The target was a cupin superfamily barrel domain protein from Negativicutes.

Target sequence: MSVFPEIIRHIPQRDYGIEGLTVRVDHTSTGTVYFVSAEKEVHFPEHAHAEQWTIVVSGKCLLTMDGATRTYQQGDTYVIPGNKKHQITLCAGYAEVDYVDDPCDGEA

Starting antibody Fv, with heavy (H:) and light (L:) chains each numbered sequentially: VH: EVQLVQSGAEVKKPGSSVKVSCKASGYTSKYYFMHWVRQAPGQGLEWIGEINAVDGEAKYNQKFKDRATLTVDKSTSTAYMELSSLRSEDTAVYYCARDVSYGLFSVLTVWGQGTLVTVSS VL: DIQMTQSPSSVSASVGDRVTITCKASQSISGFLAWYQQKPGKSPKLLIYKFLGLASGVPSRFSDSGSGTDFTLTISSLQPEDFATYFCQQDYSSTWTFGGGTKVEIK

Predicted complex (target, then binder):
Amino acid sequence: MSVFPEIIRHIPQRDYGIEGLTVRVDHTSTGTVYFVSAEKEVHFPEHAHAEQWTIVVSGKCLLTMDGATRTYQQGDTYVIPGNKKHQITLCAGYAEVDYVDDPCDGEA
Amino acid sequence: EVQLVQSGAEVKKPGSSVKVSCKASGYTSKYYFMHWVRQAPGQGLEWIGEINAVDGEAKYNQKFKDRATLTVDKSTSTAYMELSSLRSEDTAVYYCARDVSYGLFSVLTVWGQGTLVTVSS
Amino acid sequence: DIQMTQSPSSVSASVGDRVTITCKASQSISGFLAWYQQKPGKSPKLLIYKFLGLASGVPSRFSDSGSGTDFTLTISSLQPEDFATYFCQQDYSSTWTFGGGTKVEIK
């Protein structure tokens, strides 16, 4: 069962082809909002983008940045500085909301 | 759309240096890394390194770290790759390439046209 | 570094043939693998990133499969424009590596 309510589940998904991963993307005039959930463990490659603020809605993730790995869990928030390389692993049952400081994030 | 236009072909003598430019045009996020990849004639692709377009920090394949220098000039949207102490085995086509972000992944979706560097005596 | 071993190094094939190219990583890359096509004198062109599917404008005769360490690119019915060299590339680690390439030649 999704931790996101019906009003979020209407937002269009972006399909990344990763089993168990659901990502919904809402572009605003100031930034891009991501609603992310993972039914299974998901390992993302190291990447970077505009500054990101995140709140963990459920479960936990492992964020590696500056050579250190930290665990974040439900209720935690964190910031990833703009263009800072980071690697993230989402544990099964994870959900988060991200705000990225680029209204065109993820667009070509 | 993003386009990458590289400087023209160069013929160099052993022991000299070469500096290849890669100018970006078109709108995209200012948050990216520029990658440099080379291909010797008839051979595969070899990653030289990458540079952070925001802070200018570069990371190199260990093979090139003593001879390669990557830089960016944000005012002109131009990245540069300099390779010193050239030898004949450095003869290759040199590419710049970058991801036009899809949010969660970095793949090289945009490539420059390539710059042939020929090193001969 | 994660080493990418690509096979075969070349294959001779006819128009209409099914062509299969393999790529093996020295450790698990969790499916984070891209395939590129390169024609003589041209820059590499992205064909498939496993989790994004086909790149824009790439025909459906191209497909990929695999996960972990073993990956396959398949061309279901080879066309004249498909004679090229194909490379795999992993972006799982911070140091990117490419396979050695597979040249698909006309028989």
């Amino acid at each position: 069962m999704s931790v996101f309510p019906e009003i979020i589940r209407h937002i269009p998904q972006r399909d990344y082809g990763i089993e168990g991963l659901t990502v919904r993307v809402d572009h605003t005039s100031t930034g891009t909002v991501y609603f992310v959930s993972a039914e299974k463990e998901v390992h993302f490659p190291e990447h970077a983008h505009a500054e990101q603020w995140t709140i963990v809605v459920s479960g936990k993730c492992l964020l590696t940045m500056d050579g250190a790995t930290r665990t974040y869990q439900q209720g935690d928030t964190y910031v990833i500085p703009g263009n800072k390389k980071h690697q993230i692993t989402l544990c099964a049952g994870y959900a988060e909301v991200d705000y990225v400081d680029d209204p065109c994030d993820g667009e070509a | 759309e993003v386009q990458l236009v590289q400087s023209g072909a160069e013929v160099k003598k052993p022991g000299s240096s070469v500096k290849v430019s890669c100018k970006a045009s078109g709108y995209t996020s200012k948050y990216y890394f520029m990658h440099w990849v080379r291909q010797a004639p008839g051979q595969g692709l070899e990653w030289i390194g990458e540079i952070n377009a925001v802070d200018g920090e570069a990371k190199y394949n260990q093979k090139f770290k003593d001879r390669a220098t990557l830089t960016v000039d944000k005012s002109t949207s131009t990245a540069y790759m300099e390779l010193s102490s050239l030898r004949s085995e450095d003869t290759a086509v040199y590419y710049c390439a970058r991801d036009v972000s899809y949010g969660l992944f970095s793949v090289l979706t945009v490539w420059g046209q390539g710059t042939l560097v020929t090193v001969s005596s | 570094d994660i080493q990418m071993t690509q096979s075969p190094s070349s294959v001779s094939a006819s128009v209409g043939d099914r062509v299969t190219i393999t790529c093996k990583a020295s450790q698990s890359i969790s499916g984070f693998l891209a395939w590129y096509q390169q024609k003589p004198g041209k820059s590499p062109k992205l064909l498939i990133y496993k989790f994004l599917g086909l790149a824009s404008g790439v025909p459906s005769r191209f497909s990929d499969s695999g996960s972990g360490t073993d990956f396959t690119l398949t061309i279901s019915s080879l066309q004249p424009e498909d004679f090229a060299t194909y490379f795999c590339q992993q972006d799982y680690s911070s140091t990117w590596t490419f396979g050695g390439g597979t040249k698909v030649e006309i028989k």

Every structure and binding outcome here was predicted by computer, not measured.

## Trial 1: H:L104K

H:L104K put lysine in place of a CDR-H3 leucine that rested against the target's Y16 and F44. The substitution was likely a wash, so the starting design remained the template, the best design so far and the basis for the next trial.

The lysine kept both contacts, added a salt bridge to target D98 and made a hydrogen bond from its backbone to target H47. The cost of partly burying a charge may have offset those gains.

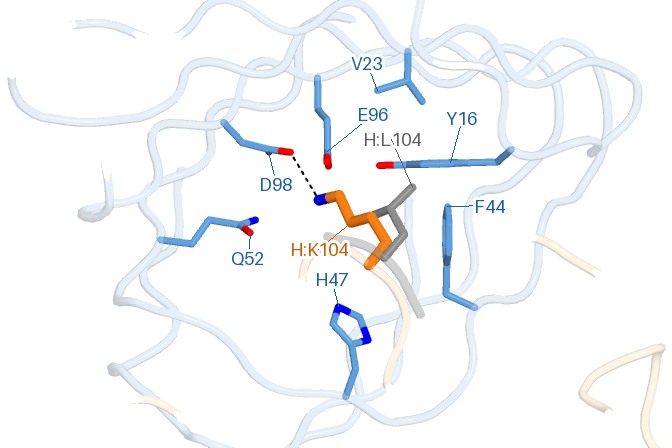
H:L104K near target Y16, F44, H47 and D98, with the old side chain in gray, the new one in orange and target residues in blue. Dashes in these pictures mark polar contacts in a single prediction; the text counts only contacts that most of the models share.

## Trial 2: H:Y32L

The binder was altered by H:Y32L, at a CDR-H1 tyrosine whose backbone hydrogen-bonded to the target's N83. Its predicted grip stayed about as it was, and the template kept tyrosine.

Leucine only grazed N83, and H:E50 now lay near the target's like-charged E46. Since the original bond came from the backbone, the tyrosine ring itself may have contributed little.

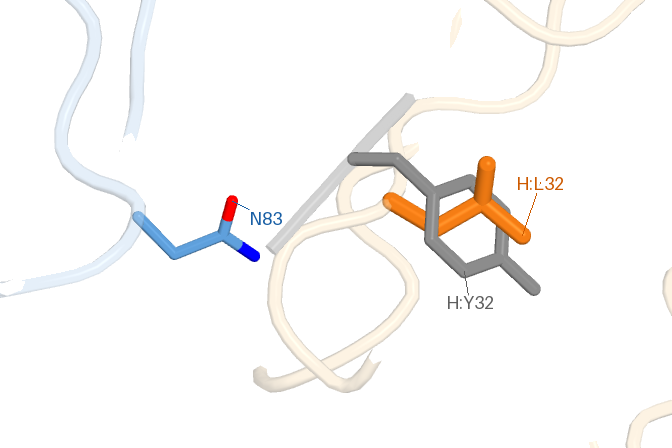
H:Y32L beside target N83.

## Trial 3: H:Y102L

H:Y102L replaced a CDR-H3 tyrosine that lightly brushed the target's Y16 and G106. With leucine there, engagement was predicted to be preserved, and the template did not change.

The leucine settled against G106, and its backbone hydrogen-bonded to target R14 and Y16. Next door, the backbone of H:G103 bonded to target H47. These extra contacts brought no clear advantage, for reasons the structure left open.

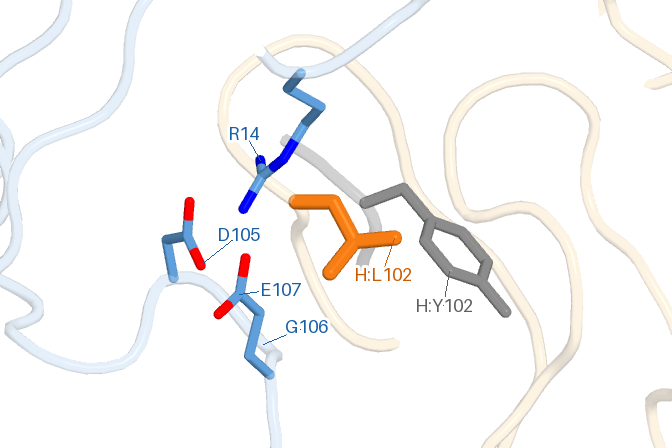
H:Y102L with target R14, D105, G106 and E107.

## Trial 4: H:Y102E

H:Y102E put an acid at the same position, where tyrosine made only glancing contact with target Y16 and G106. Predicted binding was about even, and the substitution was set aside.

Glutamate formed a salt bridge with the target's R14. Such pairs often gain little when they must compete with water. With aromatic, aliphatic and acidic residues all faring alike, this position appeared tolerant.

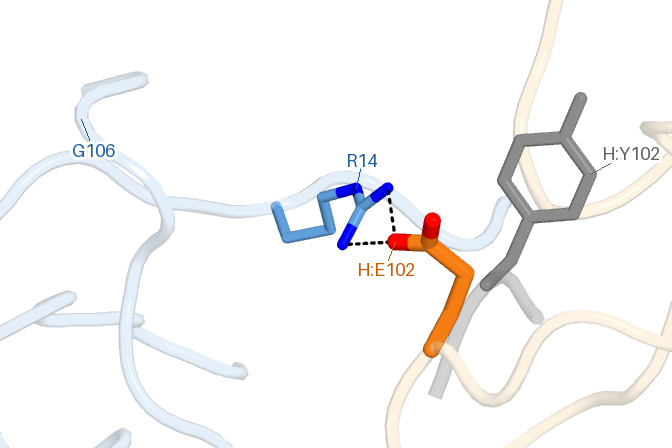
H:Y102E with target R14 and G106.

## Trial 5: H:L104F

H:L104F exchanged the leucine lying against target Y16 and F44 for phenylalanine. The binder's predicted grip tightened, and this variant became the template.

The ring kept both contacts and also reached the target's V23 and V36. V36 and F44 lie on strands of the barrel, and the larger nonpolar side chain probably filled the space between them better than leucine or lysine had, with no charge to bury.

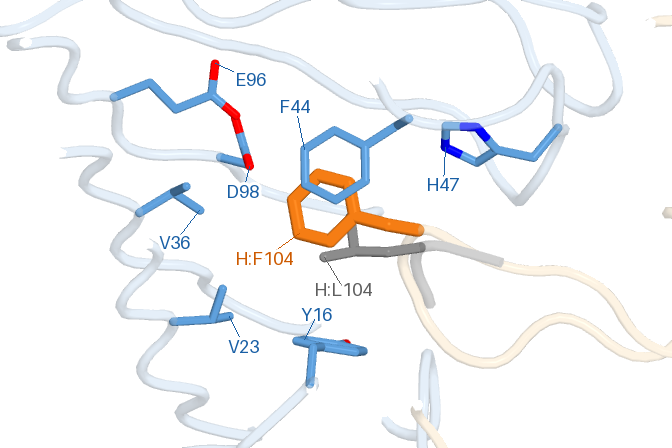
H:L104F among target Y16, V23, V36 and F44.

## Trial 6: L:S93N

L:S93N changed a CDR-L3 serine that had no lasting contact with the target. It likely made no real difference, and the template kept serine.

Asparagine found no steady partner either. In this setting, one small polar residue had apparently just replaced another outside the contact surface.

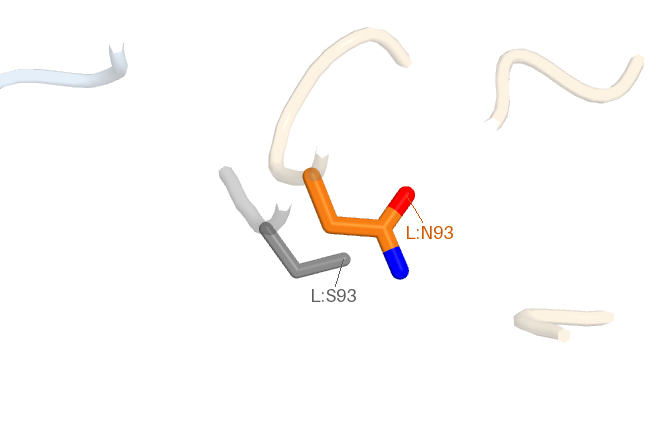
L:S93N, with no target residue close enough to be drawn.

## Trial 7: H:V54I + H:K59A + H:F104T + L:Y92H

This trial combined H:V54I + H:K59A + H:F104T + L:Y92H. In CDR-H2, H:V54 had touched target N83, and H:K59 had formed a salt bridge with target E46. H:F104 had nestled among target Y16, V23, V36 and F44, while L:Y92 leaned on target H43. With all four substitutions, modelled engagement held about level, and none was carried forward.

The binder shifted its pose. H:I54 still touched N83, but H:A59 and L:H92 had no steady partners, and H:T104 lay against target A48. H:Y102 lost its backbone bond to Y16. Meanwhile, H:F105 gained contact with target H47, and L:F51 with target F44 and P45. Those aromatic contacts may have compensated for the missing ring, so the result said little about threonine in the original pose.

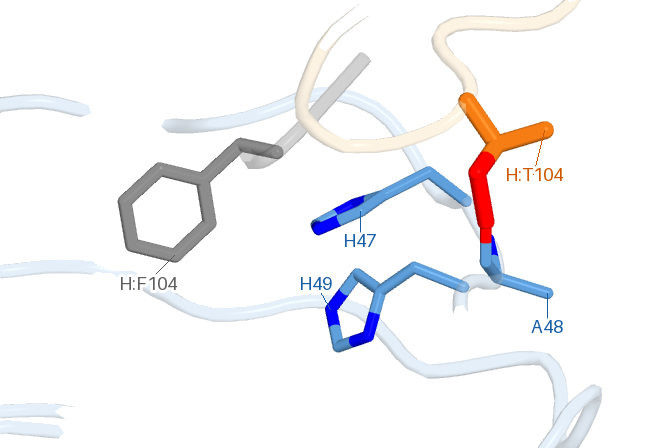
H:F104T near target H47, A48 and H49, with the old binder laid onto the new pose.

## Trial 8: L:F32Y

L:F32Y added a hydroxyl to a CDR-L1 ring that sat against the target's F44 and P45. The computed grip was left much as before, and the template stood.

Tyrosine kept the P45 contact and hydrogen-bonded to the backbone of target H43, but no longer lay against F44. Elsewhere, H:S101 touched target H49 and bonded to target D105. Giving up some packing for polar contacts seemed to be an even trade here.

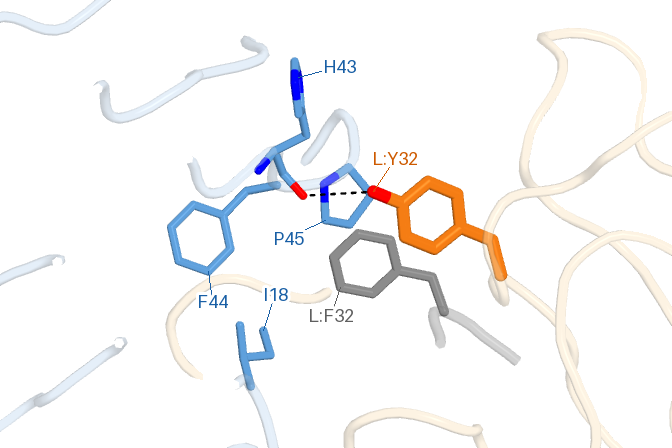
L:F32Y with target I18, H43, F44 and P45.

## Trial 9: L:Y92H

L:Y92H, now on its own, replaced the CDR-L3 tyrosine that leaned on target H43. The binder was expected to engage about as well with histidine, and the template kept tyrosine.

The smaller ring made no steady contact. H:Y102 picked up the target's R14, while H:K59 came near the like-charged target K85. The contact with H43 was probably worth little.

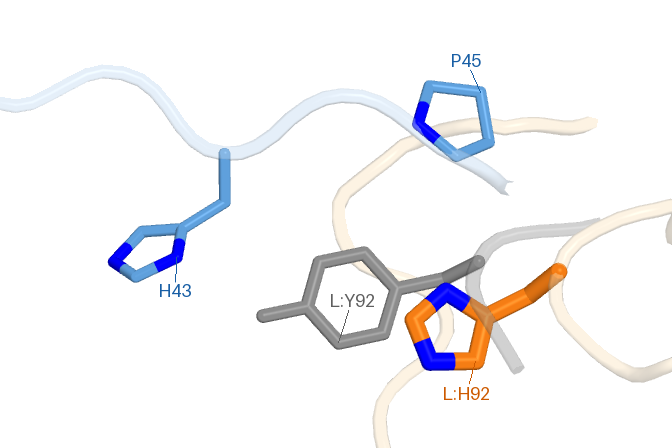
L:Y92H with target H43 and P45.

## Trial 10: H:V100K + L:D91N

H:V100K + L:D91N changed a CDR-H3 valine that rested on target A108 and a CDR-L3 aspartate that skimmed target P45. The pair was likely an improvement, and both substitutions entered the template.

The new contacts were sparse. Lysine just brushed the target's E107 and A108, and asparagine still only skimmed P45. H:S101 gained a hydrogen bond to target D105, H:Y31 lost contact with target G82, and H:K59 approached target K85.

Both substitutions made the binder more positive, which may have suited the target's acidic tail of D101, D102, D105 and E107. Neither was tested alone, so neither could take the credit.

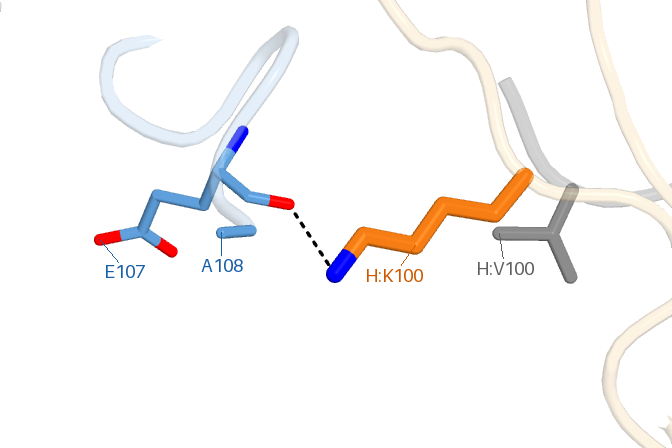
H:V100K beside target E107 and A108.

## Trial 11: L:F32Y

The new template was altered by L:F32Y, again at a phenylalanine touching target F44 and P45. This time the predicted grip grew firmer, and the tyrosine was carried forward.

The tyrosine itself lay against P45 alone. The gains appeared in the heavy chain, where the backbones of H:K30 and H:G103 hydrogen-bonded to target D102 and Y34, respectively. Local contacts did not explain the difference from trial 8. Perhaps the two substitutions adopted since then let the whole binder settle a little differently.

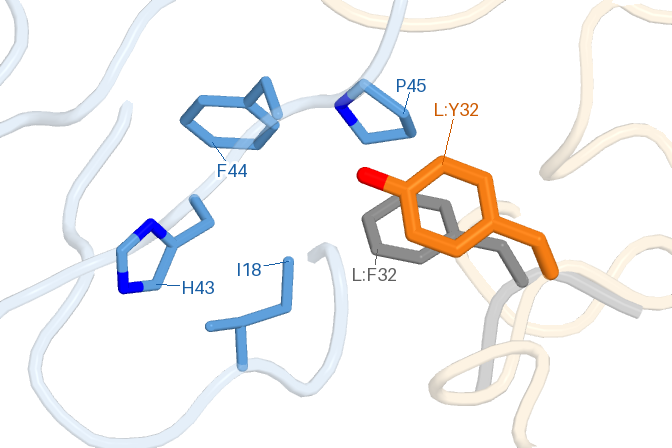
L:F32Y near target I18, H43, F44 and P45.

## Trial 12: H:N52D + L:N91D + L:S93N + L:W96Y

H:N52D + L:N91D + L:S93N + L:W96Y changed one CDR-H2 residue and three in CDR-L3, restoring the original aspartate at L:91. H:N52 had hydrogen-bonded to the backbone of target N83, while the three light-chain residues had no lasting target contacts. With this set, engagement was predicted to be enhanced, and all four joined the template.

H:D52 pressed against N83 and hydrogen-bonded to it. L:N93 now touched target P45 and bonded to the backbone of target E46, while L:D91 and L:Y96 remained without steady partners. In CDR-H1, H:Y31 gained contacts with target A50 and G82, and H:S29 traded its hydrogen bond to target D102 for packing. H:K30 lost its packing and salt bridge with target D101.

The reach of L:N93 was a plausible contributor, but that substitution alone had been neutral in trial 6. The gain could be assigned only to the group.

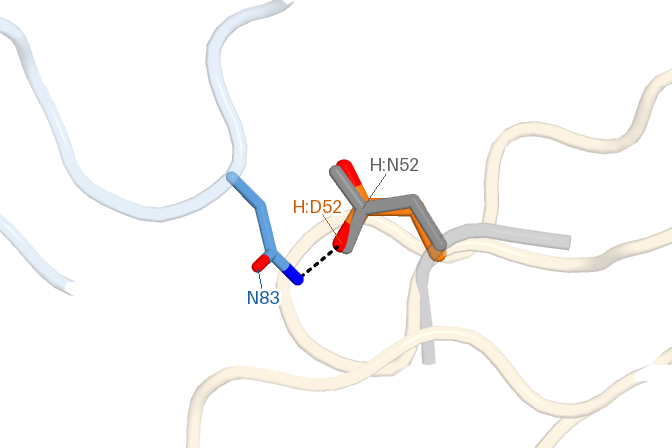
H:N52D beside target N83.

## Trial 13: H:D52N + H:S106Q

H:D52N + H:S106Q reverted the aspartate bonded to target N83 and enlarged a CDR-H3 serine that hydrogen-bonded to the backbone of target A48. The combination was likely a wash and was not adopted.

Asparagine stayed against N83, bonding to both its side chain and its backbone. Glutamine kept the A48 bond and added packing with target H47 and A48. However, H:S29 lost contact with target D102, and L:S94 lost its bond to the backbone of target E46. Both positions seemed to accept a neutral amide, though opposing effects could have cancelled.

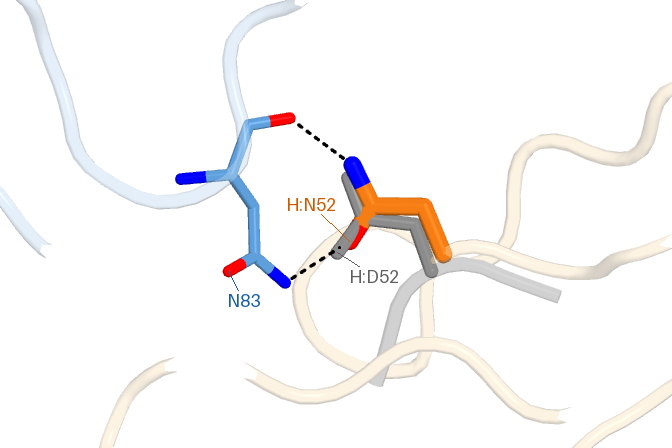
H:D52N beside target N83.

## Trial 14: H:S106D

H:S106D placed an acid where serine bonded to the backbone of target A48. The binder's predicted grip loosened sharply, and the template kept serine.

Aspartate still showed a bond to that backbone and also touched target H47. H:Y31 lost its hold on target D101 and H:S29 on target D102, although H:K100 gained a bond to the backbone of target E107 and H:F104 regained target Y16 and V23.

These mixed changes did not readily explain so large a drop. Because the bulkier glutamine had been tolerated in trial 13, charge was a likelier cause than size. A carboxylate is costly to strip of water, especially with no salt bridge to repay it.

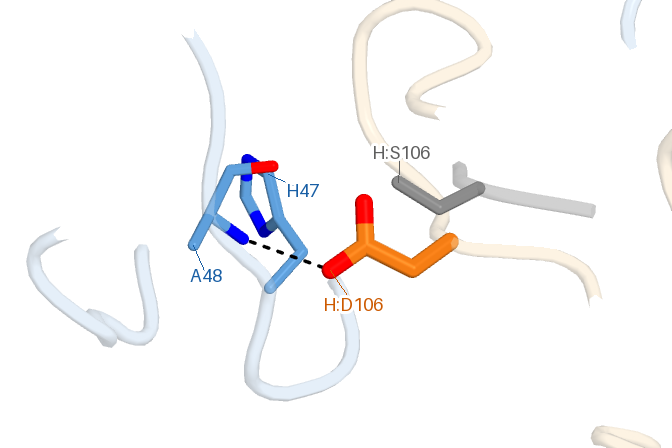
H:S106D with target H47 and A48.

## Trial 15: H:F104L

H:F104L restored the starting leucine in place of a ring that now sat against the target's V36, F44 and I88. With that reversal, engagement was predicted to be severely impaired, and phenylalanine stayed.

Leucine reached only F44, and H:S29 lost contact with target D102. As trial 5 had suggested from the other direction, leucine probably left this hydrophobic pocket underfilled.

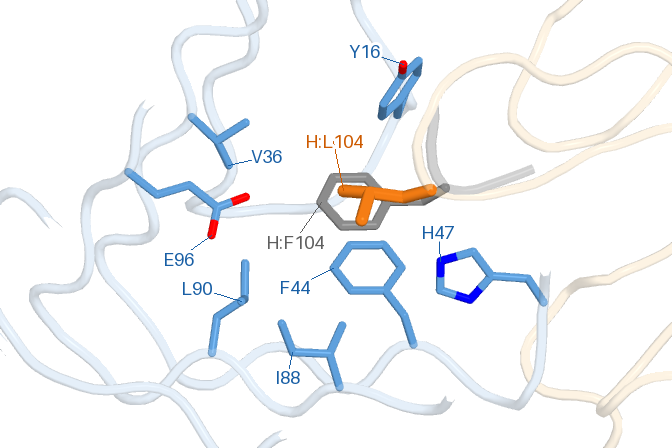
H:F104L among target Y16, V36, F44 and I88.

## The resulting design

The best design overall came from trial 12. It differed from the start by H:N52D + H:V100K + H:L104F + L:F32Y + L:S93N + L:W96Y. Its predicted binding was far better than the start's, and its interface was modelled with confidence.

Final sequence: VH: EVQLVQSGAEVKKPGSSVKVSCKASGYTSKYYFMHWVRQAPGQGLEWIGEIDAVDGEAKYNQKFKDRATLTVDKSTSTAYMELSSLRSEDTAVYYCARDKSYGFFSVLTVWGQGTLVTVSS VL: DIQMTQSPSSVSASVGDRVTITCKASQSISGYLAWYQQKPGKSPKLLIYKFLGLASGVPSRFSDSGSGTDFTLTISSLQPEDFATYFCQQDYNSTYTFGGGTKVEIK

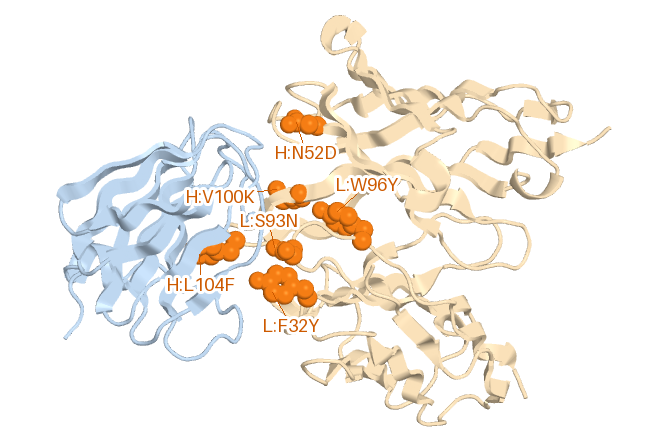
The whole final complex, with the target in pale blue, the binder in pale orange and the side chains that differ from the start as orange spheres.

## What this target wants from a binder

The predictions most clearly favored a large aromatic side chain at H:104, where phenylalanine reached the target's V36, F44 and I88. Beside it, H:F105 lay against target Y16 and F44. Much of the rest of CDR-H3 supplied hydrogen bonds, with H:S101, H:Y102 and H:G103 together engaging target Y16, Y34, D105 and G106. At H:106, the predictions favored a neutral polar residue able to bond to the backbone of target A48.

Around that core, H:Y31, H:F33 and H:V54 covered the target's loop from G82 to K85, and H:E50 paired with K85. Either aspartate or asparagine at H:52 could bond to target N83. On the light chain, L:Y32, L:Y92, L:N93 and L:S94 gathered around target P45 and E46. Tyrosine at L:32 helped only on a later template. Lysine at H:100, near the acidic tail, and asparagine at L:93 were favored only as parts of combinations, so all three should be judged in context.

The main things the predictions argued against were an acid at H:106 and a smaller residue at H:104, where losing the ring was tolerated only alongside other substitutions and a shifted pose. New salt bridges from H:102 or H:104 offered no clear predicted gain, whereas filling the barrel's hydrophobic pocket did.